The target is a bacterial four helix bundle protein: MRDEVDKDEGGGVRDESEKDPSFPVSIPAEGKPRQDLRNRLKVYALRVLKLYDALPKRGAVHIITHQLARSGTSPLAHYREACRAKSNADFISKIEGGLQELDESDGWLELLVDGKYVPAKKLESLRAETNELISIFVTMVVNTKKRGKR

The starting minibinder is: DEDEREYRLNRRYVNEAQALSDELRDELRALKENGAPDSALRRAARRYKRRLRAALKRTLGQVSPEALETIEKLYKRYDKRLDRLVEFFANQ

Predicted starting complex, target first:
């Protein structure tokens, strides 16, 4: 299937309309909510890879984008492992790993702007999505701790 | 309801911390372009670190007890990011 989402730059809307995020802020129930976050992380990973493909494969920019390609695709893997966690502690550990990768990805995106390899406006949507995913992962950890408290 | 409130508080903190990082980056770039010494870069960073800590305190006063450790971990990551920004611009 041809991916037409690339044209929208991820569809980040800054006007903060009252449209809720497309994803729940608690531990996703099995079924559709887990699939929705999995798909969102997959789309994010693909946006990172598209950015990688669009930039030069030499010099300092390649070092940055190579690291970003690794860190930006890892949250999907961490989430998939979290969905198969054997305990709340295991789930939290996996989500915190993904959170670290999202934070690292944000740092690489900032360097792309600082080095003037990509205009800031071009990355605004991807950086906003990175922040949203960070907020979601933080909240999943917190809500898992609430559910599992002894 | 309670989960939505927690999400909004966490999101607010993440966005505030990111904005502070962006603002410091812009200020450091300007200072470096104007030939400012490394001490000026460090002074700017100290101002932004204080604002980051203030944002942390406000957030910790509003979030649930279960969020304390996770928010403090985020704070430490953002605080280290501010240090890395200073190092980046000082080495240019």
């Amino acid at each position: 299937m041809r991916d037409e989402v690339d044209k929208d730059e991820g569809g980040g809307v800054r006007d903060e309309s009252e449209k809720d995020p497309s994803f729940p802020v608690s531990i996703p129930a099995e079924g559709k909510p887990r699939q929705d976050l999995r798909n969102r992380l997959k789309v994010y990973a693909l946006r990172v890879l598209k950015l990688y493909d669009a930039l030069p494969k030499r010099g300092a920019v390649h070092i940055i984008t190579h690291q970003l390609a690794r860190s930006g695709t890892s949250p999907l893997a961490h989430y998939r492992e979290a969905c198969r966690a054997k305990s709340n502690a295991d789930f939290i550990s996996k989500i915190e790993g993904g959170l670290q990768e999202l934070d690292e990805s944000d740092g690489w995106l900032e360097l792309l702007v600082d080095g003037k390899y990509v205009p800031a406006k071009k990355l605004e949507s991807l950086r906003a999505e990175t922040n949203e995913l960070i907020s979601i992962f933080v909240t999943m950890v917190v809500n898992t701790k609430k559910r599992g408290k002894r | 309801d309670e989960d939505e409130r927690e999400y909004r508080l966490n999101r607010r903190y993440v966005n505030e911390a990111q904005a502070l990082s962006d603002e410091l980056r812009d200020e450091l770039r300007a200072l470096k372009e104007n030939g400012a010494p490394d001490s000026a870069l460090r002074r700017a960073a100290r101002r932004y670190k204080r604002r980051l800590r203030a944002a942390l305190k406000r957030t910790l006063g509003q979030v649930s007890p279960e969020a304390l450790e996770t928010i403090e971990k985020l704070y430490k990551r953002y605080d280290k990011r501010l240090d890395r920004l200073v190092e980046f611009f000082a080495n240019q």

All structures here are computed, as is every verdict on whether a change strengthens, weakens or preserves binding.

Does changing the binder's tyrosine 7 to arginine, glutamate 66 to arginine and lysine 73 to glutamine favour binding or disfavour it? The prediction strongly disfavours it and finds no reliable pose. In helix 1, Tyr7 hydrogen-bonds to target Glu132. In helix 3, Glu66 lies against target Lys145 and Lys146, which might repel an arginine, and Lys73 pairs with target Glu96. The starting design remains the template.

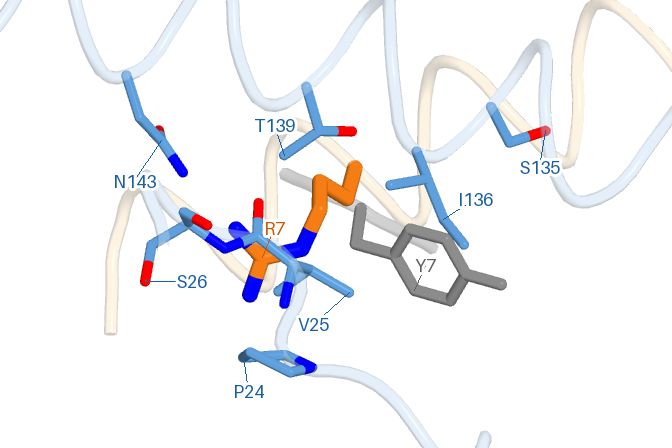
Tyrosine 7 to arginine, overlaid on the template's pose near target Ser135, Ile136 and Thr139, with the old side chain gray, the new one orange and the target blue. The close-ups each come from a single predicted structure, whose polar contacts are dashed; the description keeps to bonds found in a majority of the models.

Does a variant with asparagine 10 to proline, phenylalanine 88 to histidine and phenylalanine 89 to lysine outperform the template? No, it is predicted to do far worse, with no dependable pose. Proline may distort helix 1 where Asn10 hydrogen-bonds to target Thr139. In helix 3, Phe88 rests on target Leu111 and Asp114, while Phe89 hardly reaches the target.

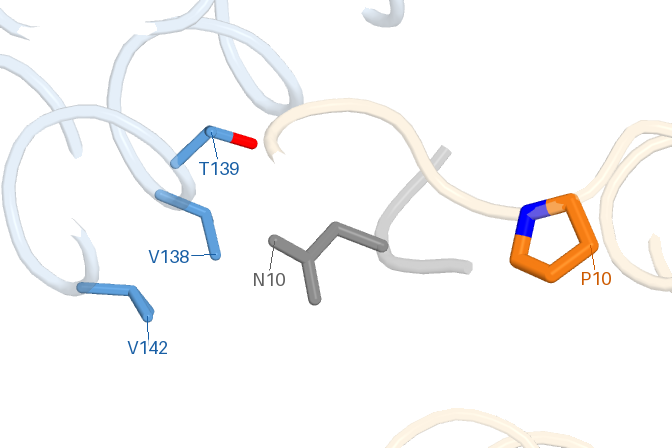
Asparagine 10 to proline, overlaid on the template's pose near target Val138, Thr139 and Val142.

Do tyrosine 7 to leucine, glutamine 18 to leucine and threonine 70 to aspartate help or harm? Neither, by the prediction, so the template stays. Leu7 loses the bond to target Glu132 but adds contact with Ile136, and Leu18 still touches target Asn131. Asp70 pairs with target Lys145 but sits near the like-charged Glu96. Gains and losses may cancel.

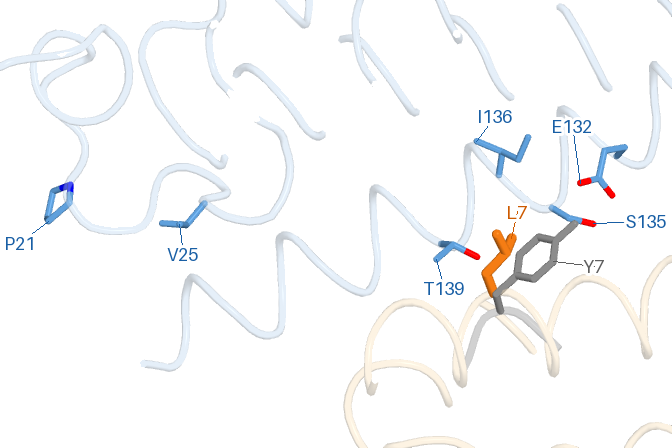
Tyrosine 7 to leucine, near target Glu132, Ser135, Ile136 and Thr139.

What happens when the binder carries tyrosine 78 to arginine? Predicted binding improves greatly, and this becomes the template. The helix 3 tyrosine only grazes target Asp103 and Ile134. Arginine forms salt bridges with target Asp103 and Asp106 and a hydrogen bond with Asn131. Its long, positive side chain apparently suits this acidic patch.

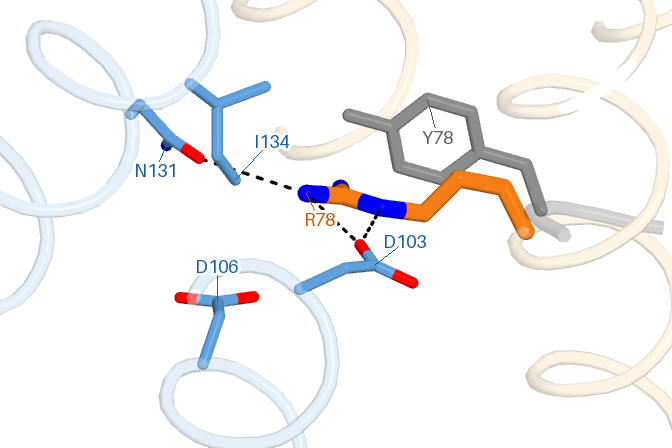
Tyrosine 78 to arginine, among target Asp103, Asp106, Asn131 and Ile134.

Do aspartate 22 to tyrosine, arginine 29 to glycine and phenylalanine 89 to leucine undermine the template? Yes, severely in the model, which cannot settle on a pose. Two helix 1 salt bridges are given up, from Asp22 to target Arg127 and from Arg29 to target Asp114. Glycine may also loosen the helix, but no single change can be blamed.

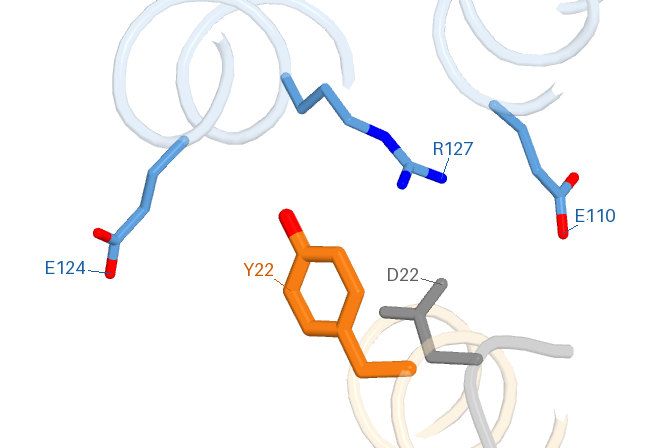
Aspartate 22 to tyrosine, near target Glu110, Glu124 and Arg127.

Is binding favoured or disfavoured by aspartate 3 to glutamate with tyrosine 7 to phenylalanine? It is strongly favoured in the prediction, and both enter the template. At the start of helix 1, the longer Glu3 turns glancing contacts into packing with target Phe23, Ile27 and Asn143, plus a hydrogen bond to Asn143. Phe7 loses the bond to target Glu132 but stays against Phe23, Pro24, Ser135 and Ile136. Either change could supply the gain.

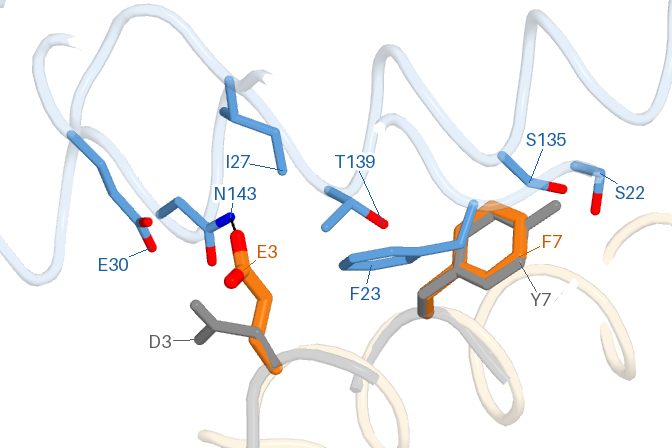
Aspartate 3 to glutamate and tyrosine 7 to phenylalanine, near target Phe23, Ile27, Ser135 and Asn143.

Does the glutamate 6 to glutamine variant beat the template? No, its computed binding is weaker. Both side chains touch target Val142 from helix 1, so direct contact explains little. The negative charge may matter near target Lys146, its partner in the starting design.

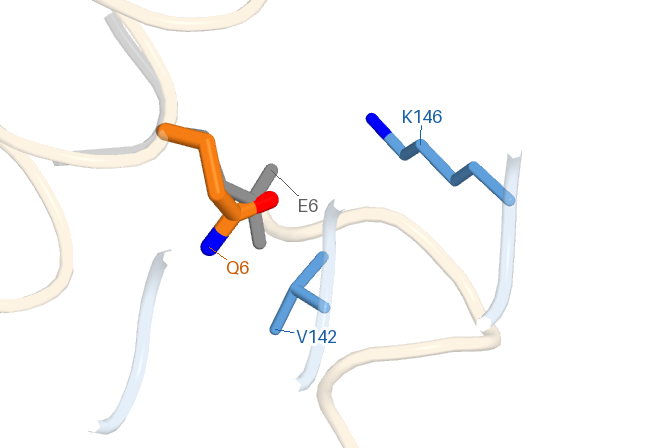
Glutamate 6 to glutamine, beside target Val142 and Lys146.

Is glutamate 69 to methionine a help or a harm? A harm, the model says. Glu69 in helix 3 forms a salt bridge with target Lys145, which the uncharged methionine only brushes. Losing that pairing is the likely cost.

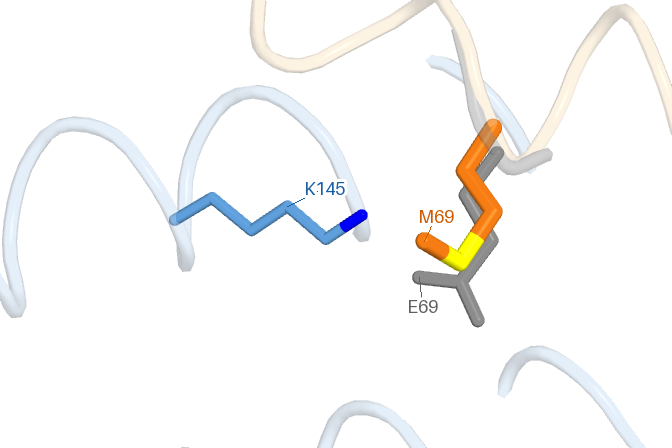
Glutamate 69 to methionine, beside target Lys145.

How does binding respond to glutamate 66 to valine? It is predicted to deteriorate sharply. Glu66 lies along target Lys145 and Lys146, whereas valine touches Val142 and Lys145. The new hydrophobic contact seemingly cannot replace an acid among lysines, and valine's branching is also unfavourable in helices.

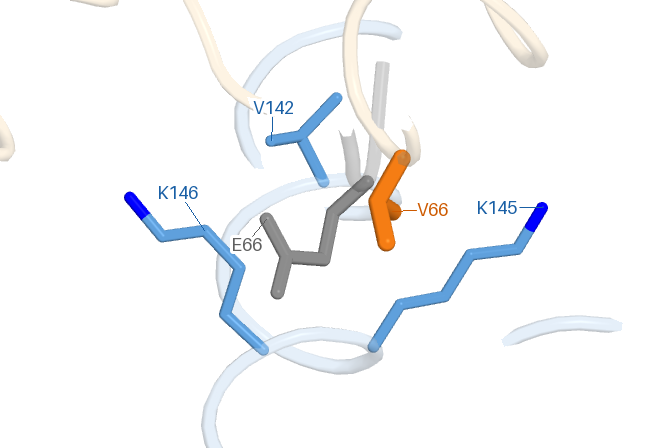
Glutamate 66 to valine, near target Val142, Lys145 and Lys146.

Do arginine 25 to glutamate and serine 64 to asparagine undercut the template? Yes, predicted binding falls steeply and no trustworthy pose emerges. Arg25 in helix 1 touches target Val113 and pairs with Asp114, which a glutamate would probably repel. Ser64, in a loop, scarcely meets the target, though its change may contribute.

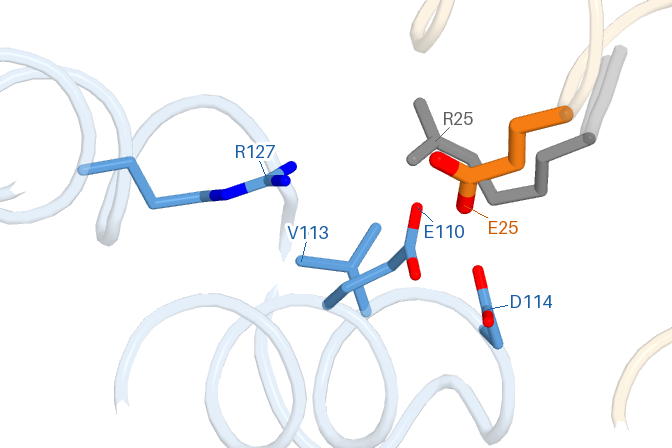
Arginine 25 to glutamate, overlaid on the template's pose near target Glu110, Val113, Asp114 and Arg127.

Do glutamine 18 to serine, isoleucine 71 to leucine and lysine 73 to asparagine favour binding? They do in the prediction, and all three join the template. Ser18 keeps the hydrogen bond to target Asn131 but sheds the packing against Arg127 and Asn131. Binder position 71 remains at the fringe of target Val138, and Asn73 drops the salt bridge to target Glu96. These contacts do not explain the gain.

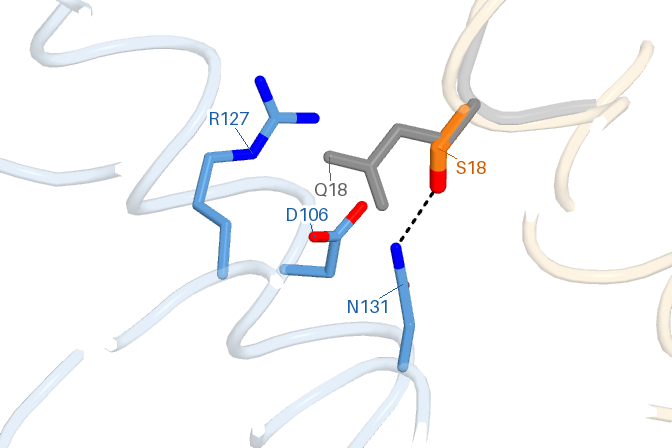
Glutamine 18 to serine, near target Asp106, Arg127 and Asn131.

Does the valine 14 to asparagine variant outperform the template? No, it is expected to underperform. Val14 in helix 1 nestles against target Asn131 and Ile134, while asparagine instead hydrogen-bonds to Ser135. That bond apparently fails to repay the lost nonpolar packing.

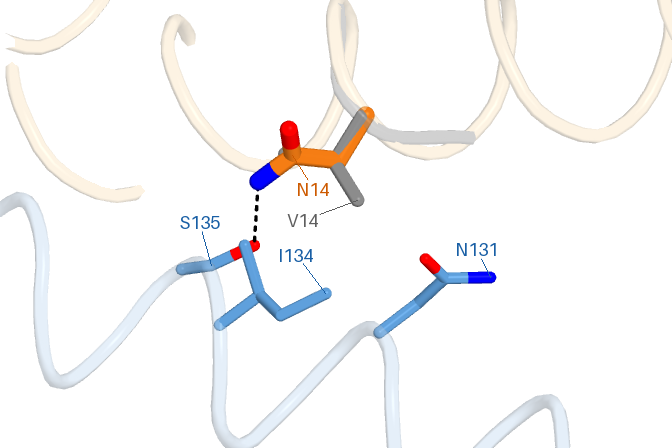
Valine 14 to asparagine, near target Asn131, Ile134 and Ser135.

Do glutamate 3 to arginine and phenylalanine 7 to isoleucine help or harm? They do great harm to modelled binding. Arg3 loses the contact with target Asn143. Phe7 now covers target Pro28, Ser135, Ile136 and Thr139, whereas isoleucine only skims Thr139. Together they probably loosen this end of helix 1.

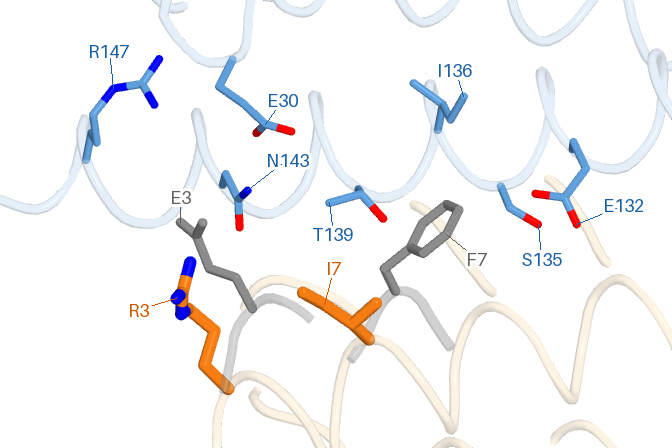
Glutamate 3 to arginine and phenylalanine 7 to isoleucine, near target Ser135, Ile136, Thr139 and Asn143.

What follows from arginine 8 to glutamine? Predicted binding declines. Neither residue makes lasting contact with the target from this helix 1 position, so the cause is unclear. Longer-range attraction to target Glu30 is one possibility.

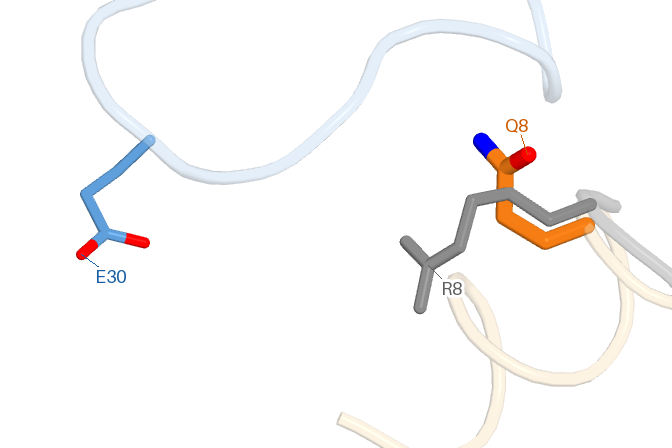
Arginine 8 to glutamine, near target Glu30.

Do glutamate 3 to arginine, glutamate 4 to alanine and arginine 81 to lysine undermine the template? Yes, the predicted loss is large. Arg3 barely reaches target Asn143, and Ala4 loses a faint contact with target Glu30. In helix 3, Arg81 bridges target Asp103, Asp106 and Glu110, but lysine keeps only the latter two. Arginine's broader charged tip may matter, though Arg3 also appears in an earlier round with a large drop.

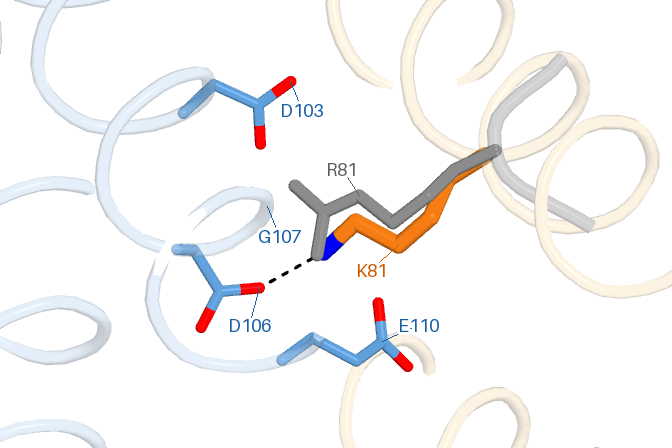
Arginine 81 to lysine, near target Asp103, Asp106, Gly107 and Glu110.

Does phenylalanine 7 to threonine favour binding or disfavour it? The model disfavours it. Threonine hydrogen-bonds to target Thr139 but gives up the ring's packing across Pro28, Ser135, Ile136 and Thr139. It seems too small to cover this surface.

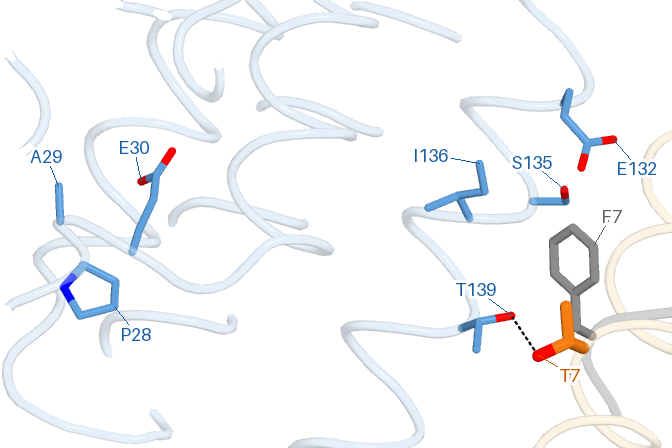
Phenylalanine 7 to threonine, near target Pro28, Ser135, Ile136 and Thr139.

Does a variant with phenylalanine 7 to tyrosine, glutamate 66 to leucine and alanine 67 to leucine outdo the template? No, it is predicted to bind less well. Tyr7 regains the bond to target Glu132 and touches Phe23, but leaves Pro28 and Thr139. Leu67 meets target Val142, as alanine does. Leu66 forfeits a salt bridge with target Lys149, a plausible cost given the valine result.

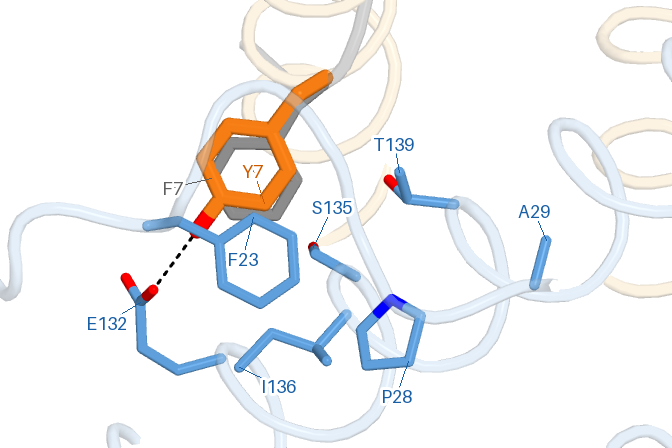
Phenylalanine 7 to tyrosine, near target Phe23, Pro28, Glu132 and Ile136.

The best design, predicted to bind far better than the start, carries Glu3, Phe7, Ser18, Leu71, Asn73 and Arg78: DEEEREFRLNRRYVNEASALSDELRDELRALKENGAPDSALRRAARRYKRRLRAALKRTLGQVSPEALETLENLYKRRDKRLDRLVEFFANQ

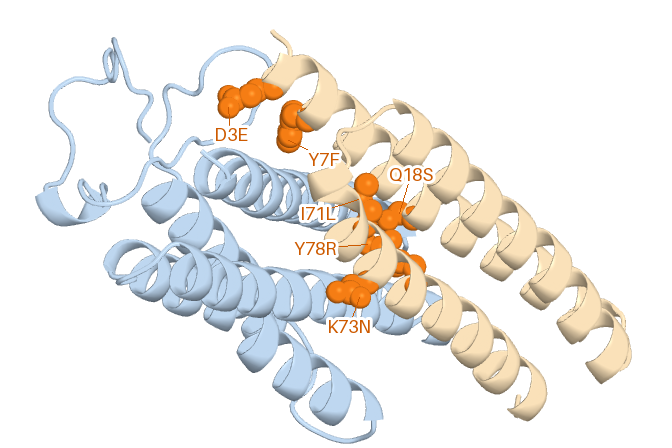
The final complex, with the target pale blue, the binder pale orange and side chains that differ from the start as orange spheres.

The predictions favour a binder whose helices 1 and 3 match the target's charged patches. Arg78, the clearest single gain, joins binder Arg77 and Arg81 at the acidic patch of target Asp103, Asp106 and Glu110. Binder Glu6, Glu66 and Glu69 face target Lys145, Lys146 and Lys149. Nonpolar packing suits binder position 14, where valine meets target Ile134, and position 7, where a large side chain such as phenylalanine covers target Ile136 and Thr139. Rounds with several changes also support, less firmly, keeping binder Glu3, Asn10, Asp22 and Arg25.

The predictions argue against neutralising the lysine-facing acids, removing Arg8, or trading packing at positions 7 and 14 for a lone hydrogen bond. Charge reversals at the interface, and proline or glycine within helix 1, also look risky, though each is tested only alongside other changes.